User: The target is the ATP synthase epsilon chain from a Myxococcales bacterium.

Target sequence: MKMHLEVVTPEGSKVSTQVADLIAPGAVGELGILPSHIPVLTVLDIGKLSYQSIDSSEEQHLAVAGGFLEVDNDRLIVITESAEFAAEIDVERAEQARQSSEEELKTLESGSTQFDRRARSLKRAEVRLAVAKHAG

Starting nanobody, numbered sequentially along the chain: QVKLEESGGGLVQAGRSLRLSCAASEHLDNNYAVGWFRQAPGKERESVAVIVLLLDYKSYADSVKGRFTISRDNAKKTLYLQMNSLKPEDTAVYYCAARSRYYGGFNSWGQGTQVTVSS

Predicted complex (target, then binder):
């Protein structure tokens, strides 16, 4: 059984392929999507998107910056501002962003708008570093 | 929180058309999905049509594909649902709703507008 996955960003179609499954970063945890899933449009958090291509023995992993997932009739559409394969991630820059964000959070008031923005930046950096480990 | 107000509902004969409008209290940016839902008597609320504002991605329920069109006018901060070839099964209260990608669900809802399709 198979599904069609498309991951789209403002820069264009990032992924368009047949997959056996999708693991997506849902708002409250990982979501596993298999064939014959009921129709749904849901929110994605900043996190790792993983899928098993029907043509490969290796899972593929992307860092996504949140967005939306639509599942309908074995079609999966991920709409996100950013999607990066492991090899595309600049590890040094992601590490610098992680350290900077951690340091800034120490001085920001929990629950403030500035804290929430920096917390999302930290999460994005951590996700990019985790996804990058799948390269090579 | 964005406020939403629907208009344009009414009684219409099967086969005819109706256009619903949803006015938003503020401009909605690319962090939002906005759309139309409906609830018929004794049934669960169901999604009808949604736009994800990032890339204007449009999604329709199978039961309305080819008959309904969702659109928006950013200058007027208004969402539309053009409903063509209406059927008695389309009879329901129609709701406009919005969600930000930072929240888990549609958390802004209008009061609803009744659409009744007579045979």

All structures and binding effects here are computed, not measured.

What does L54->F do?

Advisor: The variant ranks worse. In CDR2, the binder's L54 rests against target I79, T80 and E81, but with phenylalanine the complex cannot be modelled reliably. The rigid ring may be hard to accommodate in this setting, though no contacts are available to confirm that.

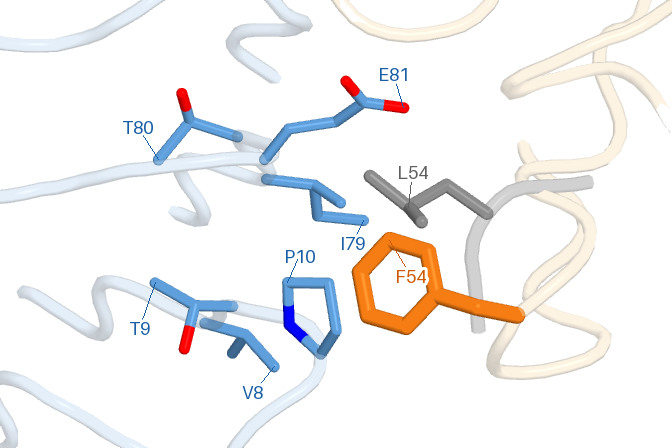
L54->F near target I79, T80 and E81, with the old side chain gray, the new one orange and target residues blue. Throughout, dashed lines are the polar contacts of just the one model drawn; some don't hold up in repeat predictions, and the text doesn't count them.

User: What about V52->I + L54->F?

Advisor: The pair is predicted to weaken binding. The binder's V52, also in CDR2, sits against a hydrophobic patch of target L41, F68 and I79. Isoleucine keeps that chemistry and adds a carbon, yet the placement is uncertain. Since L54->F hurts alone, the effect of V52->I is unclear.

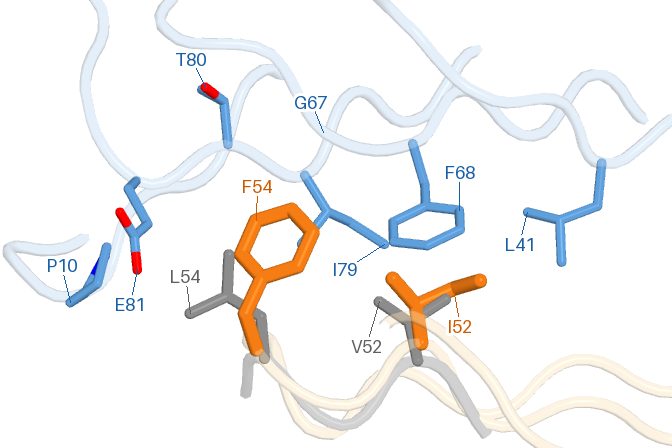
V52->I + L54->F laid onto the parent's pose, near target L41, F68, I79 and E81.

User: And L54->A + S100->N?

Advisor: The modelled interaction gets weaker, with no dependable binding arrangement. Alanine removes most of the binder side chain that meets target I79, T80 and E81, while the binder's S100 in CDR3 only grazes target V43. Lost packing is a plausible cause, but the mutations are not separated.

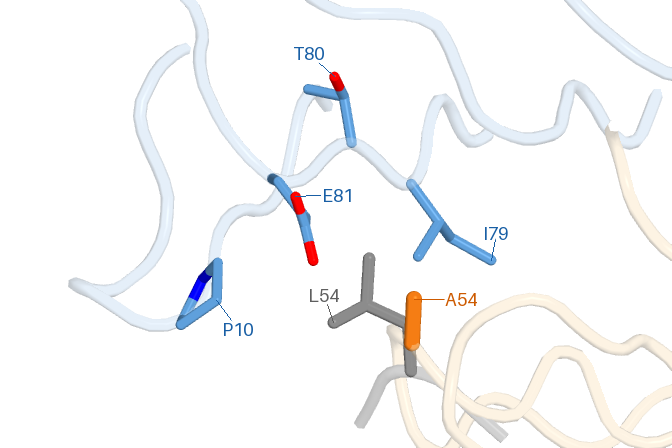
L54->A laid onto the parent's pose, near target I79, T80 and E81.

User: How does R99->H fare?

Advisor: It ranks about the same, so the parent sequence stays. The binder's R99 in CDR3 lies against target V43 and F68, whereas the shorter histidine just brushes F68. Those arginine contacts seem to contribute little in this pose.

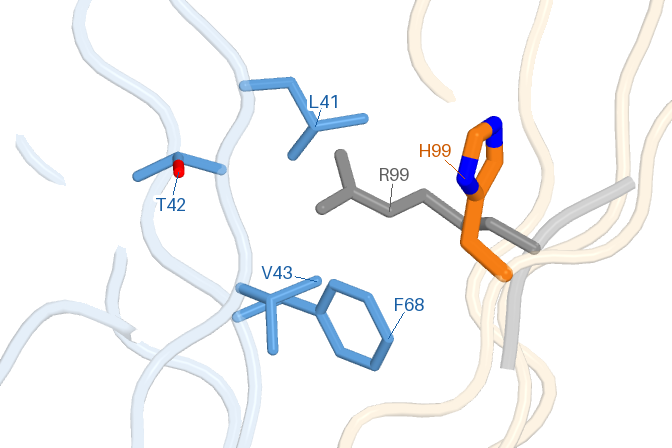
R99->H beside target V43 and F68.

User: What happens with S59->Y + R99->H + G104->A?

Advisor: This combination is expected to hurt, and its pose is unresolved. The binder's S59 in CDR2 hydrogen-bonds to target E70, and G104 in CDR3 has no consistent partner. R99->H is neutral alone, which points toward the other mutations or their combination without singling one out.

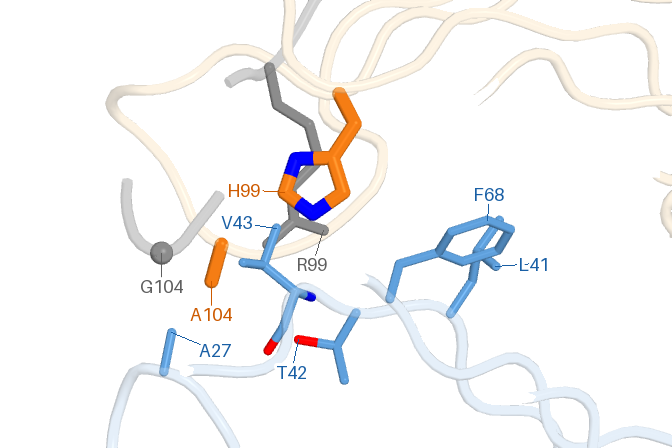
R99->H and G104->A, with target A27, V43 and F68.

User: And N31->L + L55->G + R101->K?

Advisor: Affinity is expected to fall. The binder's L55 in CDR2 covers target V8, T9 and P10, while R101 in CDR3 leans on target F68 and N31 in CDR1 skims it. Glycine removes a hydrophobic side chain and loosens the loop, which could matter, but the variant's structure is too uncertain to tell.

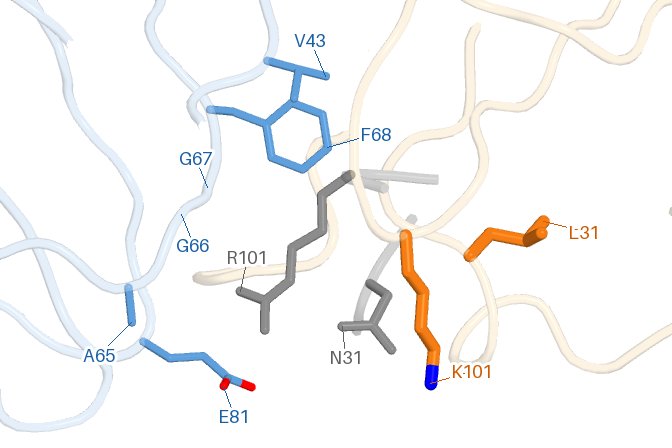
N31->L and R101->K laid onto the parent's pose, near target G67, F68 and E81.

User: What does L54->F + S59->Y + Y103->S give?

Advisor: The modelled interaction gets much stronger, and this becomes the parent sequence. The binder's F54 keeps target I79, T80 and E81 and also reaches P10. Binder Y59 trades serine's hydrogen bond for packing against target L41 and E70. In CDR3, binder Y103 only grazes target V43, and S103 has no steady partner.

The pose shifts too. Binder Y32 gains hydrogen bonds to the backbone of target G66 and G67, while binder Y57 leaves target I77 and binder R101 leaves target F68. The rings may cover more nonpolar surface in this arrangement, but both appear in earlier variants that rank worse, so the credit belongs to the combination.

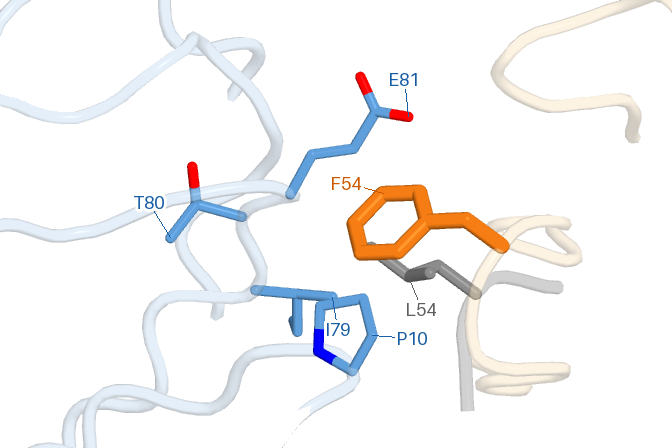
L54->F with target P10, I79, T80 and E81.

User: What about V52->I alone on this parent sequence?

Advisor: It ranks far worse. The binder's V52 nestles against target F68 and I79, and isoleucine leaves the model without a trustworthy pose. As both are hydrophobic and branched, the likely problem is too little room for the extra carbon.

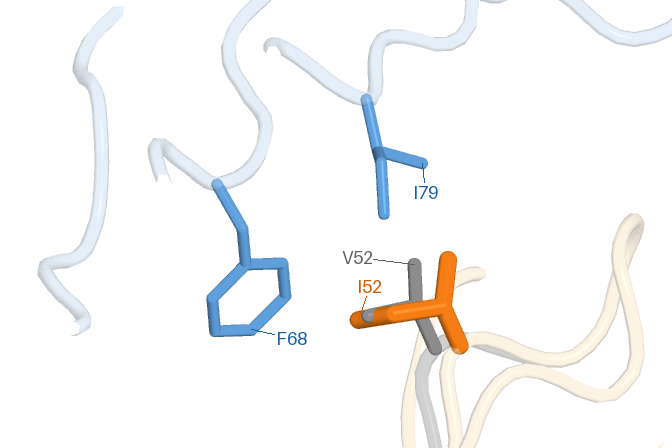
V52->I beside target F68 and I79.

User: And L55->N + Y59->S?

Advisor: These are predicted to weaken binding sharply, and no clear placement emerges. Asparagine puts a polar amide where binder L55 meets target V8, T9 and P10, and serine removes the binder's ring from target L41 and E70. Either loss of nonpolar contact could be responsible.

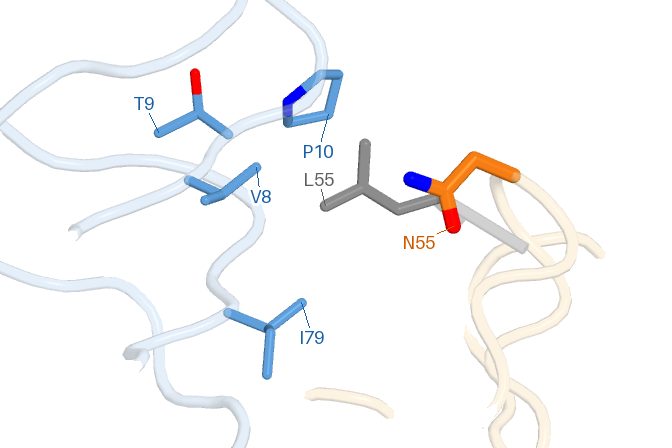
L55->N laid onto the parent's pose, near target V8, T9, P10 and I79.

User: How does Y32->M + G105->E do?

Advisor: The pair is expected to enhance affinity and is carried forward. In CDR1, the binder's Y32 hydrogen-bonds to the backbone of target G66 and G67 and touches F68 and E81; methionine keeps only F68. Binder position 105 in CDR3 grazes target V43 before and after. Elsewhere, binder R99 gains contact with target V43, and binder Y102 loses target T113. The tyrosine's hydrogen bonds appear dispensable, but the contacts do not explain the gain.

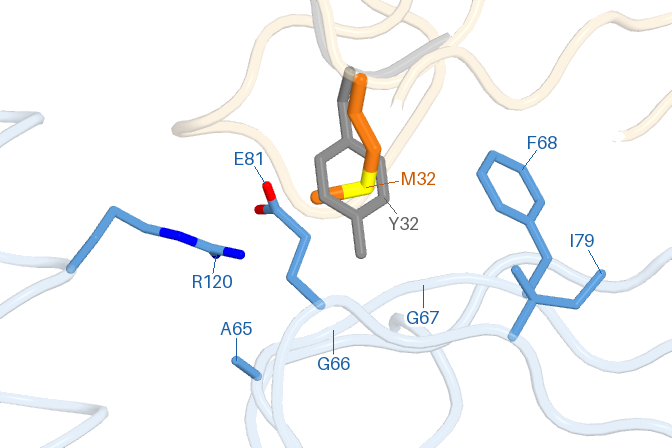
Y32->M with target G66, G67, F68 and E81.

User: What does G104->A do by itself?

Advisor: The modelled interaction gets stronger, so the alanine joins the parent sequence. The binder's G104 has only faint contact with target A27, V43, D45 and R120, whereas A104 settles against D45. Its methyl group may fill a small gap and stiffen CDR3. The earlier variant containing it ranks worse, but has other mutations and a different parent.

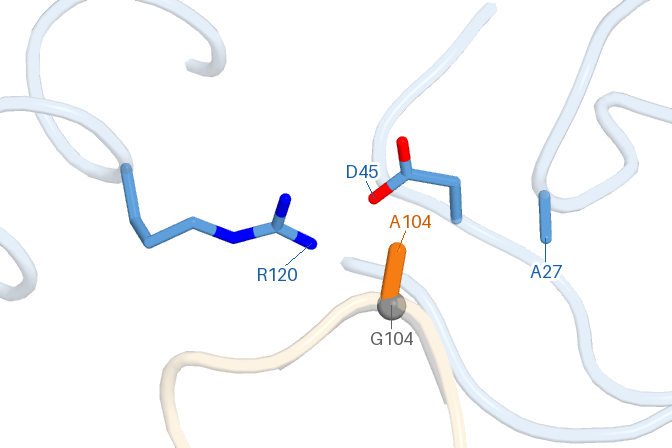
G104->A with target A27, D45 and R120.

User: And F54->L + Y59->S + Y102->D?

Advisor: A large drop in affinity is expected. Binder L54 loses target P10, and binder S59 regains the hydrogen bond to target E70 but gives up V40 and L41. In CDR3, binder Y102 lies along target helix residues D116, R117 and R120 and hydrogen-bonds to R117; aspartate hardly reaches R120, despite its complementary charge.

The pose also moves, separating binder M32 from target F68 and breaking binder R99's hydrogen bonds to the backbone of target L44 and G67. Broad aromatic contact seems to suit these sites better than small polar groups, though no single mutation can be blamed.

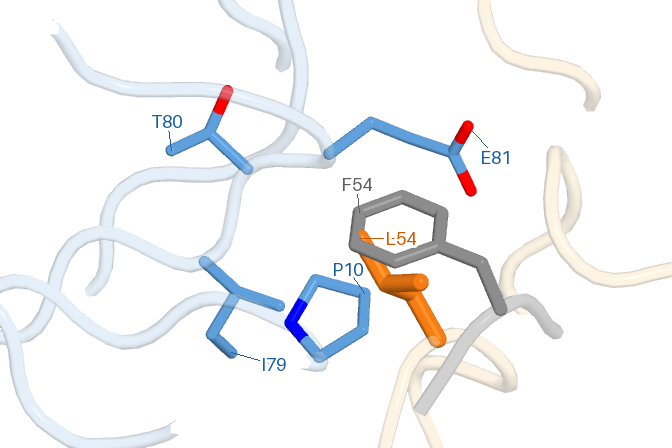
F54->L with target P10, I79, T80 and E81.

User: What about Y57->W?

Advisor: Tryptophan is expected to hurt badly. The binder's Y57 in CDR2 hydrogen-bonds to target E70 and rests on I79. The variant cannot be placed with confidence, perhaps because tryptophan lacks the hydroxyl and needs more space.

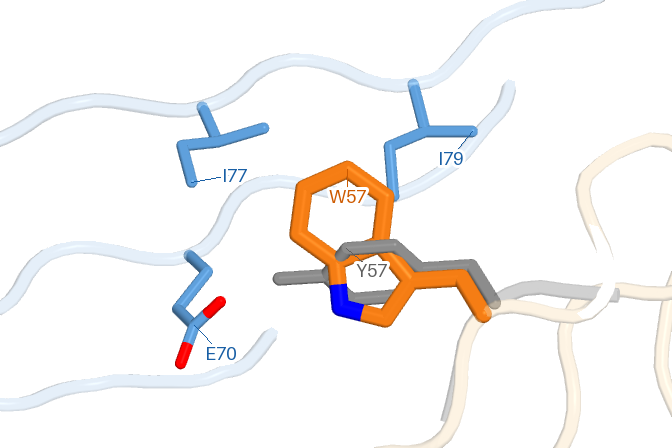
Y57->W near target E70, I77 and I79.

User: How does F54->L + L55->G + R99->H fare?

Advisor: It ranks far worse, with no reliable structure. The binder loses the ring that reaches target P10 and the leucine over target V8, T9 and I79. Histidine is also probably too short for binder R99's hydrogen bonds to the backbone of target L44 and G67, although it removes a positive charge near target R120. The earlier neutral result for R99->H may not hold in this pose.

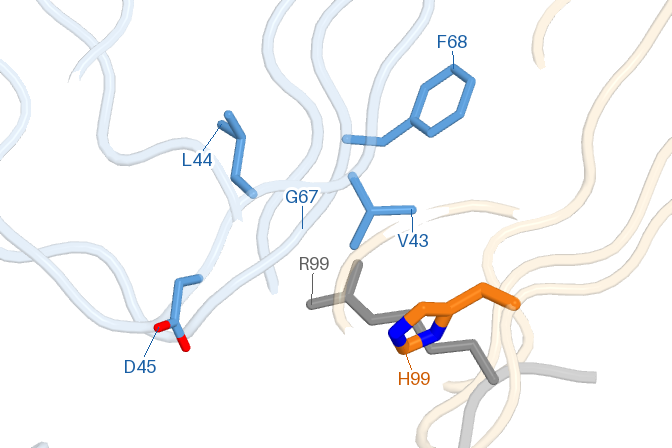
R99->H with target V43, L44, G67 and F68.

User: And V50->F + F54->V?

Advisor: Predicted binding weakens greatly, and the pose is again in doubt. The binder's V50 in CDR2 touches target L41, where a ring might crowd the interface. Valine at binder position 54 probably cannot span target P10, I79, T80 and E81. Either could account for the loss.

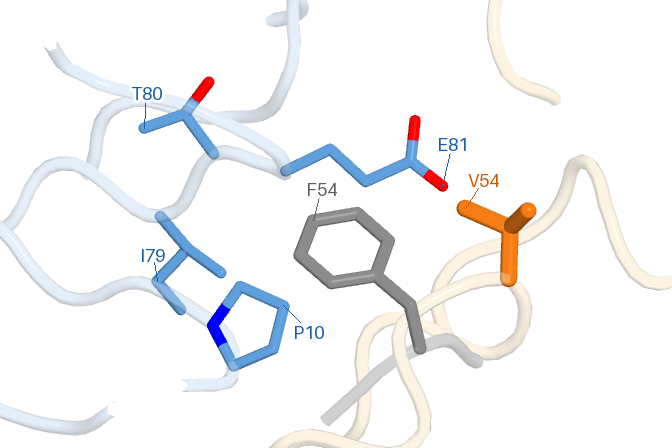
F54->V beside target P10, I79, T80 and E81.

User: What happens with F54->H + L55->M + R99->L?

Advisor: The modelled interaction gets much weaker. Binder H54 hydrogen-bonds to target E81 but loses P10, I79 and T80. Binder M55 keeps target V8, T9 and I79 and adds P10 and T80. Binder L99 sits against target V43 and F68, but its side chain cannot make arginine's hydrogen bonds to the target backbone. The new contacts apparently do not make up for those lost.

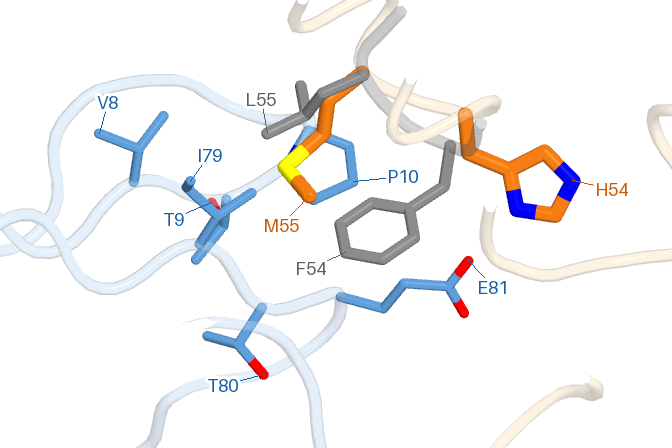
F54->H and L55->M with target V8, T9, P10, I79, T80 and E81.

User: And F54->L + R101->K?

Advisor: This variant is expected to reduce affinity substantially, and its placement is uncertain. The binder's R101 forms a salt bridge with target E81, which binder F54 also touches. Lysine keeps the charge but lacks arginine's flat, forked tip, and leucine offers less surface than phenylalanine. Both may disturb this shared site.

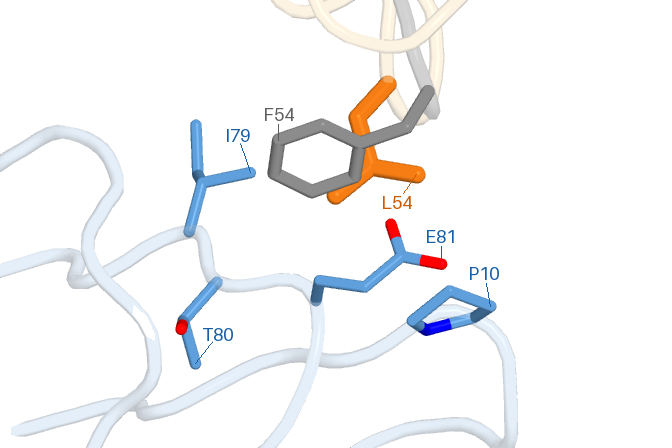
F54->L near target P10, I79, T80 and E81.

User: Which design ranks best overall?

Advisor: The one carrying Y32->M + L54->F + S59->Y + Y103->S + G104->A + G105->E. It ranks far better than the start, and its interface is predicted with confidence.

Final sequence: QVKLEESGGGLVQAGRSLRLSCAASEHLDNNMAVGWFRQAPGKERESVAVIVLFLDYKYYADSVKGRFTISRDNAKKTLYLQMNSLKPEDTAVYYCAARSRYSAEFNSWGQGTQVTVSS

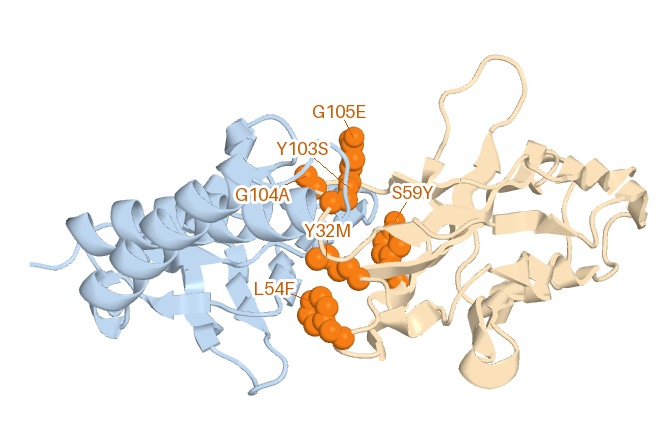
The final complex, with the target pale blue, the binder pale orange and side chains that differ from the start as orange spheres.

User: What does this target want from a binder?

Advisor: The predictions favor close nonpolar coverage of the target's strand residues L41, F68 and I79 and the loop around P10. On the binder, that means compact V50 and V52, hydrophobic L55, and aromatic F54 and Y59, with M32, A33 and F106 against target F68. The rings at 54 and 59 help as part of a combination, and every later variant that replaces either ranks far worse, always alongside other mutations.

Around this core, the models favor binder Y57 hydrogen-bonding to target E70, binder R99 reaching the backbone of target L44 and G67, and binder R101 pairing with target E81. Binder Y102 lies along the target helix at R117, and the small binder A104 fits against target D45. Of these, only positions 57 and 104 are tested alone after the pose shifts.

The clearest things to avoid are extra bulk at binder position 52 and tryptophan at 57. Smaller or more polar replacements at 54, 55, 59 and 102 also look unfavorable, though that evidence comes from combined mutations.